# Fitting a nanobody to a helical face of a phospholipase

The site on this phospholipase from *Actinopolyspora mortivallis* poses a mixed chemical problem. Its helices expose leucines and aromatic rings among charged side chains, beside a polar loop. A binder must cover the hydrocarbon while leaving the polar groups with partners or access to water.

Target sequence: MSFGKRPHGRLRLTVLTTLCAALLGGTTTAQAATTGQDPRALTDHYLFEITLEEFVHVRSERPHRDELDWSSDACSYSPDEPLGYEFTASCQRHDFGYRNYKKQGRFTEQNRRAIDDNFRADMYSSCAGEALCERAADLYYLAVRQFGGQSRSTAEAVEKALSSAKDSVSD

Starting nanobody: EVQLVESGGGLVQTGGSLRLSCTASGSISSFAIMGWYRQVPGTQYELVAGIFGNGNTNYEDSVKGRFTISRDNAKNTLYLQMNSLKPEDTGMYYCAGMDPDRPLSSWGQGTQVTVSS

This is the structural model for those sequences.
């Protein structure tokens, strides 16, 4: 009856709270999000299956906040990045991965490596091919590889890495 | 600032060994992290191994068990012992470090490692 004249094509979108549709003309944009009803599937989608830029947009809305932890300490406790590069979005997605995998009881070393490798790729995407930026990203990656398993956040892992030089000065 | 100079590369046969050195113009004791990287020209740099100020180490899976990173603060030198070399280990090798109070130092010139079959 009323659906016999649906528009078509084109475009893309979204969905509403109570639901249903505006497409571009018409609009049933929630189909991609439907796979995300399971918190684990939502986590993996946002973490591994969308771009970092798309993640930033999604995070600004904090969807499914009753099931997903969107909190983040970013990359460090200080506003100044030690290496002069800004990786805030990458660290926010890395924290999203760590915290939701912990909440979901699946924070194994194998899964942590996948999250850390994604973190390196995210930082590289922020570097636009600049070699020194990529080297800074690699040192952040090293920090989370070594200290992430005993840390609550990316910022804590980075702080542990930065403070390790003080331990070597004992002689 | 602190300059890092890589050396010890060369041409070796598959299965051979090399020891790379990264000598600093000043103290390395304040570096929280130091690492070895490699690049085949035209490709991305690949992190190979890292060492922290407390002595803990981390290795890329492809080199684990074959390569050993170490540092000697008294000599201001970082090392990479490379054993059981394979052709896929061929590349230009660089060192870098992060000091929590100073910017990342620039790359050195690197040292070429070529592993022939």

Every structure and effect described here comes from computational assessment of a predicted interface, not from measurement. Numbering is sequential along each chain, rather than by an antibody scheme. Target residues are labelled as such, and all others belong to the binder.

At the start, all three binding loops meet target leucines, through I33 in CDR1, F52 in CDR2, and M98 and L104 in CDR3. In the framework, Y37 lies against target D138, and D61 forms a salt bridge with target R113. Each variant is built on and compared with the incumbent, the best design so far.

## 1. S30G+G53L+G97Y+L104I

S30 grazes target A165, and the G53 backbone hydrogen-bonds to target S164. In CDR3, G97 brushes target L139, while L104 rests on target L132, R135 and L139. The substitutions likely make the nanobody a looser binder than the incumbent. No reliable bound arrangement emerges. Replacing two glycines with bulky residues may crowd the interface, but no single cause is isolated.

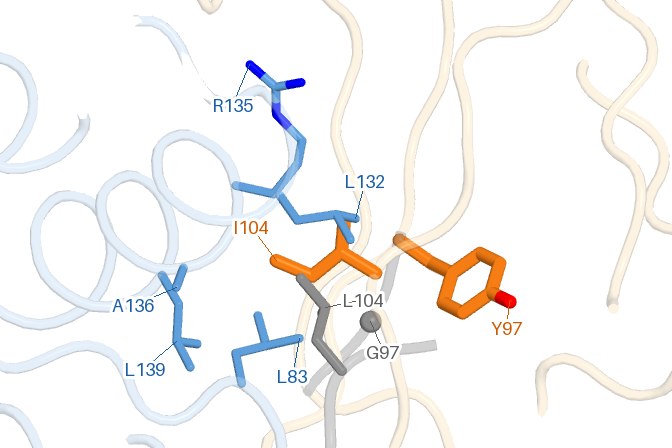
L104I and G97Y are shown with old side chains in gray, new ones in orange, and target residues, including L132, R135 and L139, in blue. These views use one predicted model apiece and draw its polar contacts as dashes; a bond that most other predictions lack is treated as absent in the text.

## 2. S30W+G53Y

Large aromatics replace S30, beside target A165, and G53, bonded to target S164. The predicted result for binding is a loss relative to the incumbent. The binder cannot be placed with confidence, so crowding against this target loop is only a plausible explanation.

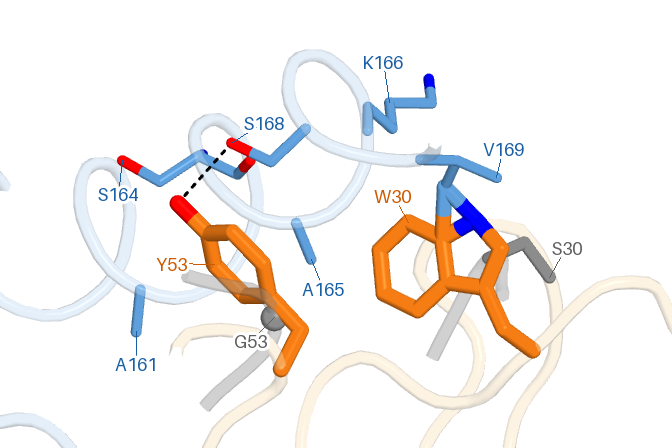
G53Y and S30W appear with target S164, A165 and K166.

## 3. S30P+F31W+I33M+N54R

S30 and F31 skim target A165, I33 contacts target L139, L142 and A161, and N54 pairs its backbone with that of target S164. This variant is one to drop, as it is predicted to bind far worse. Its docking is uncertain. Three changes in CDR1, including a restrictive proline, could distort that loop.

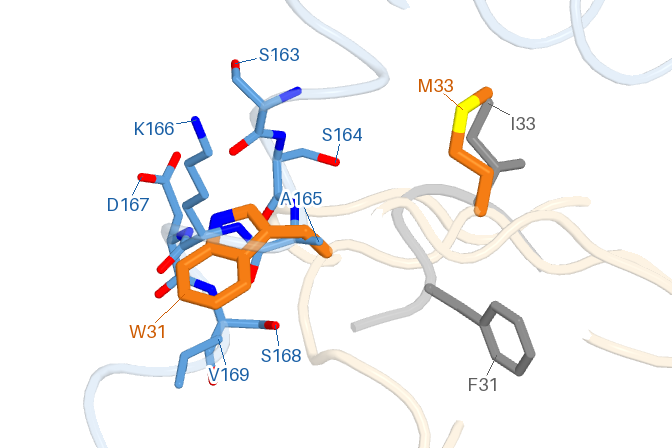
I33M and F31W are shown near target S164, A165 and K166, with the variant laid onto the earlier design's pose.

## 4. F52A+L104F

F52 spans target L142, A143, Q146, F147 and A161, while L104 covers target L132, R135 and L139. With these substitutions, the complex is expected to form about as readily, and the incumbent stays.

The binder shifts: A52 retains only target F147, F104 meets target L83 and L132, and I33 leaves target L139. The added ring may offset the deleted one, or F52 may matter less than its contacts suggest.

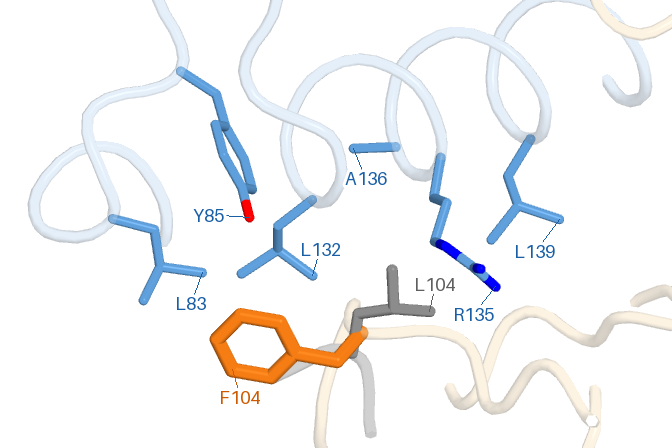
L104F is shown among target L83, L132, R135 and L139.

## 5. S29G+N58Q+G97L+L104K

Three light contacts are involved: S29 with target A165, N58 with target L142, R145 and Q146, and G97 with target L139. L104 sits more closely against target L132, R135 and L139. The substitutions likely make a far looser binder. No dependable pose results. Lysine among leucines risks burying a charge, and position 97 may lack room for a side chain.

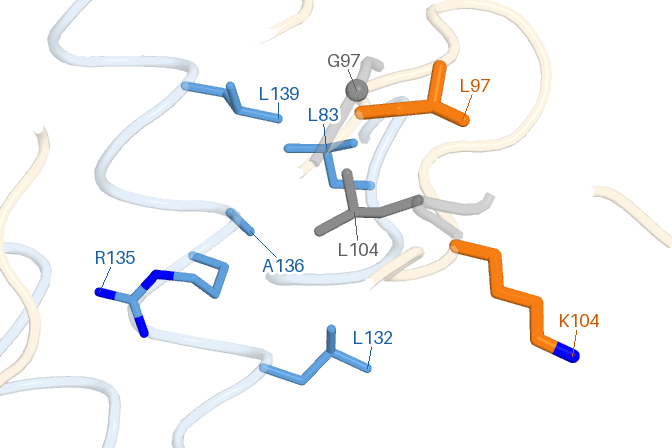
L104K and G97L appear near target L132, R135 and L139, with the variant superimposed on the earlier design's pose.

## 6. N56S+D101R

N56 in CDR2 leans on target Q146, while D101 in CDR3 has no steady partner. The computed result for binding is a gain, and this variant becomes the incumbent.

In a shifted pose, S56 still meets target Q146, and R101 just reaches target D167. Y37 gains a hydrogen bond to target D138, although L47 leaves target Y141 and M98 leaves target L162. A positive charge should suit a nearby aspartate better than a negative one, but either substitution could be responsible.

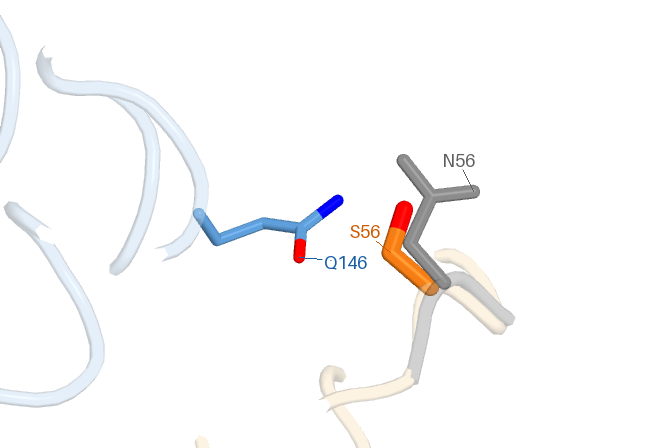
N56S is shown beside target Q146.

## 7. F52I+G53V+N54F+S105D

F52 covers the patch around target L142 and F147. Backbone hydrogen bonds link G53 and N54 to target S164, and S105 to target R135. This variant is dropped, with far worse binding predicted. The model settles on no trustworthy placement. Adjacent beta-branched residues at 52 and 53 may be unable to hold the shape of CDR2.

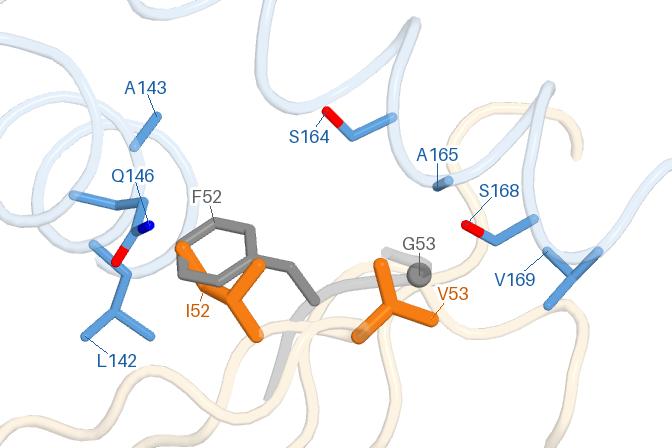
F52I and G53V appear with target L142, Q146 and S164.

## 8. F52L+N54S+T57A+L104S

F52 occupies the same patch, N54 bonds to target S164, T57 grazes target Q146, and L104 contacts target L132 and R135. With all four made smaller, the complex is predicted to form about as readily, so the incumbent remains.

L52 keeps target L142 and Q146, while the other three make little or no contact. The binder moves, taking A32 from target L162 and S164 to target L139 and giving Y37 a hydrogen bond to target R135. This resettling may balance the losses.

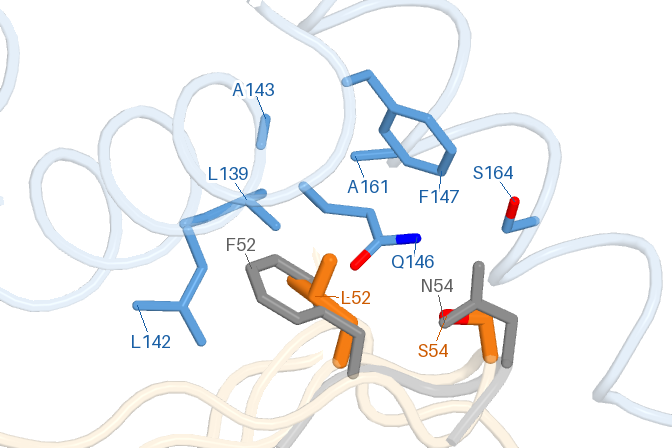
F52L and N54S are shown near target L142, Q146 and S164, with the old binder laid onto the new pose.

## 9. F52M+G53S

A flexible thioether replaces the ring against target L142 and F147, and serine replaces the glycine bonded to target S164. The pair likely makes a looser binder.

M52 preserves most of the packing. S53 bonds instead to the backbone of target A165, and A32 also loses its bond to target S164. Even a small side chain at 53 may therefore disturb the fit to this loop, though methionine could share the blame.

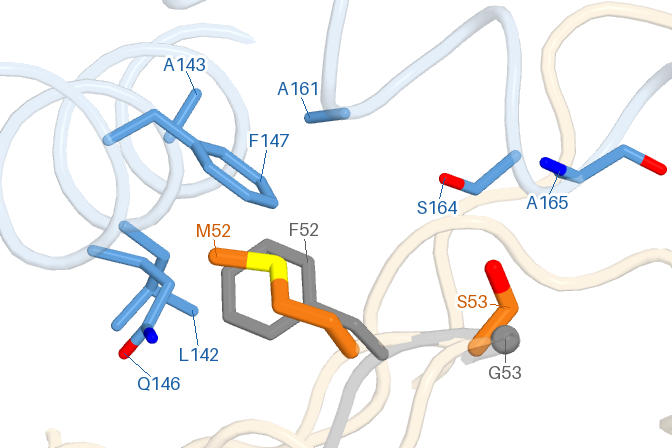
F52M and G53S appear with target L142, F147, S164 and A165.

## 10. I33L

I33 in CDR1 lies against target L139 and L142. For its isomer leucine, the predicted result is a gain in binding, giving a new incumbent.

L33 touches the same leucines, and Y37 now rests on target R135. This lone substitution earns the credit. Moving the branch one carbon farther from the backbone probably improves the fit with little change in hydrophobicity.

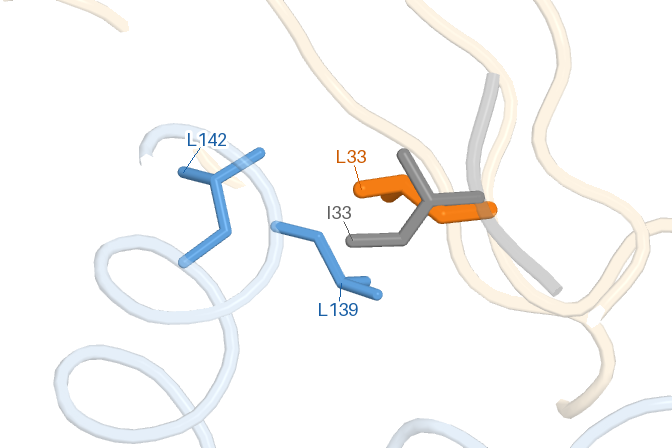
I33L is shown against target L139 and L142.

## 11. A32T+S56G

A32 contacts target L162 and bonds through its backbone to target S164. S56 hydrogen-bonds to target Q146. The variant is discarded, since its modelled binding is far worse.

T32 touches target L162 and A165, but both it and G53 lose their bonds to target S164. G56 scarcely reaches target Q146. Added bulk at 32 and a missing hydroxyl at 56 may weaken separate polar anchors at once.

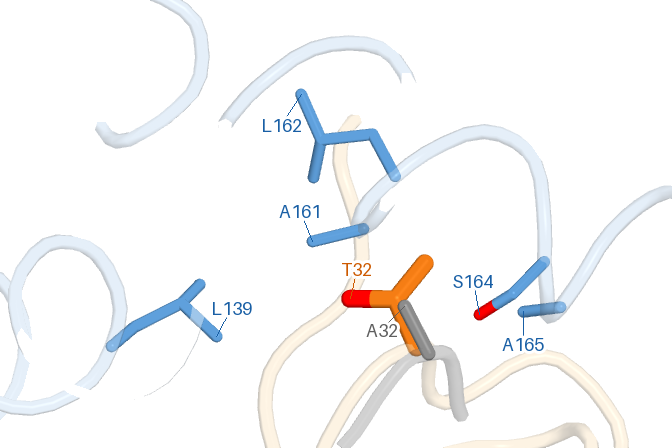
A32T appears with target L162, S164 and A165.

## 12. S30R+A96V+R102H+S106T

A96 rests on target R135, which S106 brushes. S30 skims target A165 and D167, and R102 skims target P82. After these substitutions, the complex is expected to form less readily.

R30 settles against target D167, while H102 and T106 remain marginal. V96 loses target R135, as does the backbone bond from S105, and L104 leaves target L132. Disruption around target R135 may outweigh its new hydrogen bond with Y37.

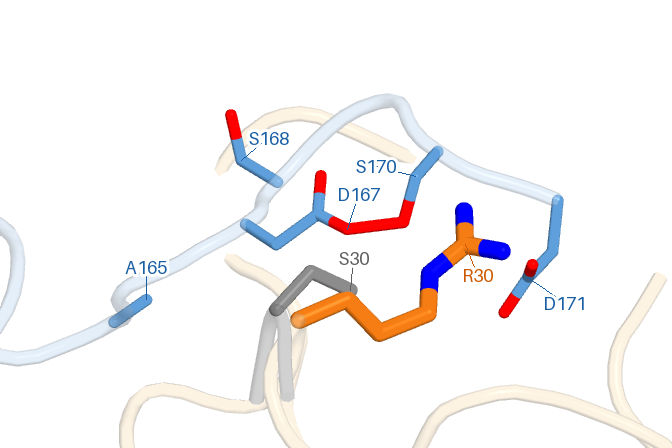
S30R is shown near target A165, D167 and S168.

## 13. N58W+L104P

N58 in CDR2 contacts target L142, and L104 now reaches target L83, L132, R135 and A136. The substitutions likely make a tighter binder, and both are carried forward.

W58 covers target Y141 and L142, while P104 keeps target L83 and L132. The G97 backbone bonds to target R135, and R101 bonds to the backbone of target L162, although A32 loses its bond to target S164. The broad indole may bury more hydrophobic surface while proline steadies CDR3, but their effects are not separated.

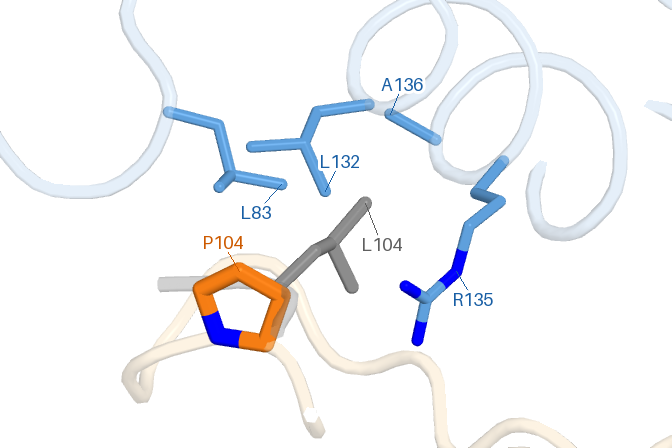
L104P appears among target L83, L132, R135 and A136.

## 14. G53P+R101A

G53 bonds to target S164, and R101 both lies against target L162 and bonds to its backbone. The predicted result for binding is a loss relative to the incumbent.

P53 touches target S164 and A165 without the hydrogen bond, A101 has no steady partner, and G97 loses its bond to target R135. Proline restricts the backbone and alanine lacks arginine's reach, so either could contribute.

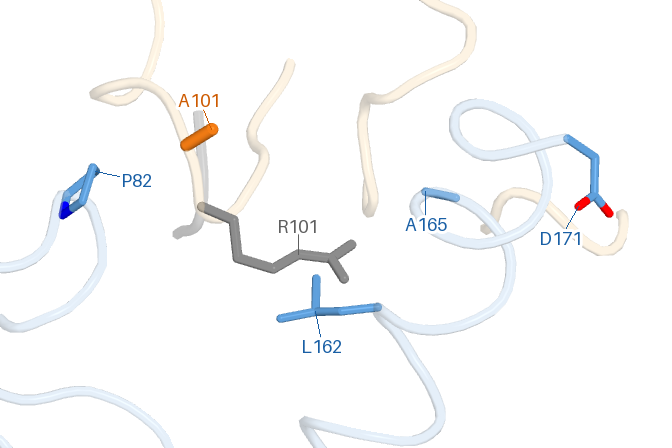
R101A is shown with target P82, L162 and A165.

## 15. L33I+N54D+P100I+R101S

L33 contacts target L139 and L142, and N54 contacts target S164. P100 covers target L83, L139 and L162, with R101 bonded to the last. This variant is set aside, as it is predicted to bind worse.

The pose shifts, though I33 and D54 keep their partners. I100 meets target Y140 and L162, S101 disengages, and hydrogen bonds from G97 and S105 to target R135 disappear. Reversing I33L and shortening R101 are plausible causes.

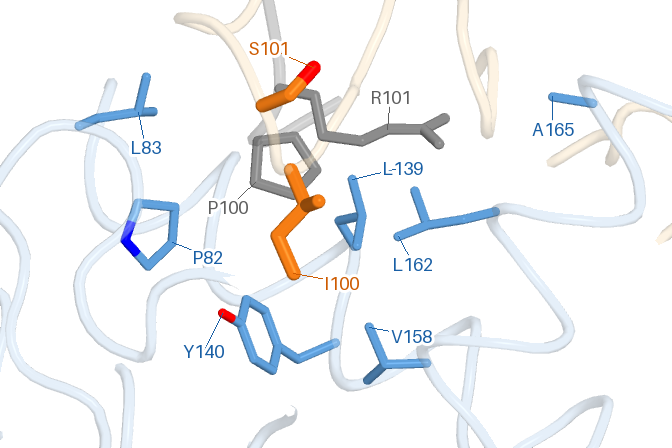
P100I and R101S appear with target L83, L139, Y140 and L162.

## 16. S29E

S29 in CDR1 pairs its backbone with that of target K166. With glutamate here, the complex is expected to form about as readily, and serine is retained.

E29 keeps the backbone bond and adds packing and a salt bridge with target K166, while M98 gains target L83 and A136. The ion pair may only repay the cost of shedding water and ordering two flexible side chains.

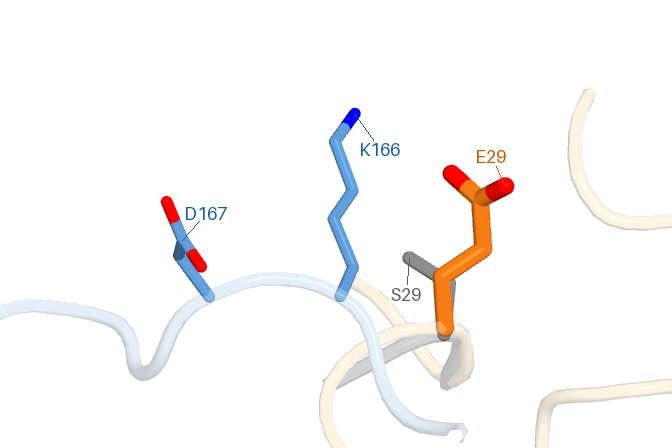
S29E is shown beside target K166 and D167.

## 17. S30R+T57A+P100V+R102Y

S30 contacts target D167, T57 grazes target Q146, and P100 covers target L83, L139 and L162. R102 has no steady partner. The substitutions likely make a tighter binder, which becomes the incumbent.

V100 contacts target Y77, L83 and L162 and forms a backbone-to-backbone hydrogen bond with target L83, possibly using the amide hydrogen that proline lacks. The A57 backbone bonds to target Q146, Y102 meets target S168, and W58 extends to target R145. R30 only brushes target A165 and K166. The gain belongs to the set as a whole.

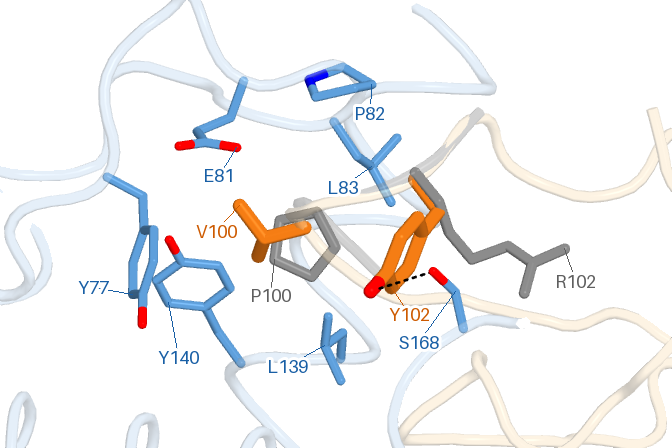
P100V and R102Y appear with target Y77, L83 and S168.

## What this target wants from a binder

Variant 17 is the best design overall and is predicted to bind far better than the start. It carries S30R+I33L+N56S+T57A+N58W+P100V+D101R+R102Y+L104P.

Final sequence: EVQLVESGGGLVQTGGSLRLSCTASGSISRFALMGWYRQVPGTQYELVAGIFGNGSAWYEDSVKGRFTISRDNAKNTLYLQMNSLKPEDTGMYYCAGMDVRYPPSSWGQGTQVTVSS

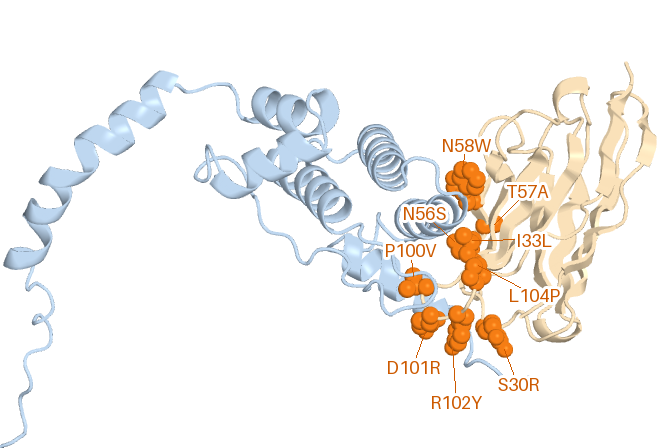
The whole final complex shows the target in pale blue and the binder in pale orange, with side chains that differ from the start as orange spheres.

The predictions favor well-fitted hydrophobic cover for the helices: leucine at 33 against target L139 and L142, and tryptophan at 58 over target Y141 and L142. F52 lies alongside, though smaller residues are tolerated there in some combinations. In CDR3, compact V100 and P104 suit the region around target L83. Among the retained substitutions, only I33L is tested alone.

Around this core, the favored design supplies polar partners: S56 for target Q146, a long arginine at 101 for the backbone of target L162, Y37 for target D138, D61 for target R113, and G97 and S105 for target R135.

The predictions also favor keeping glycine at 53 and 97, since every variant replacing either fares worse, albeit always with other changes. They argue against shortening R101 or combining a larger residue at 32 with glycine at 56, and they give no clear reward for an added salt bridge at 29.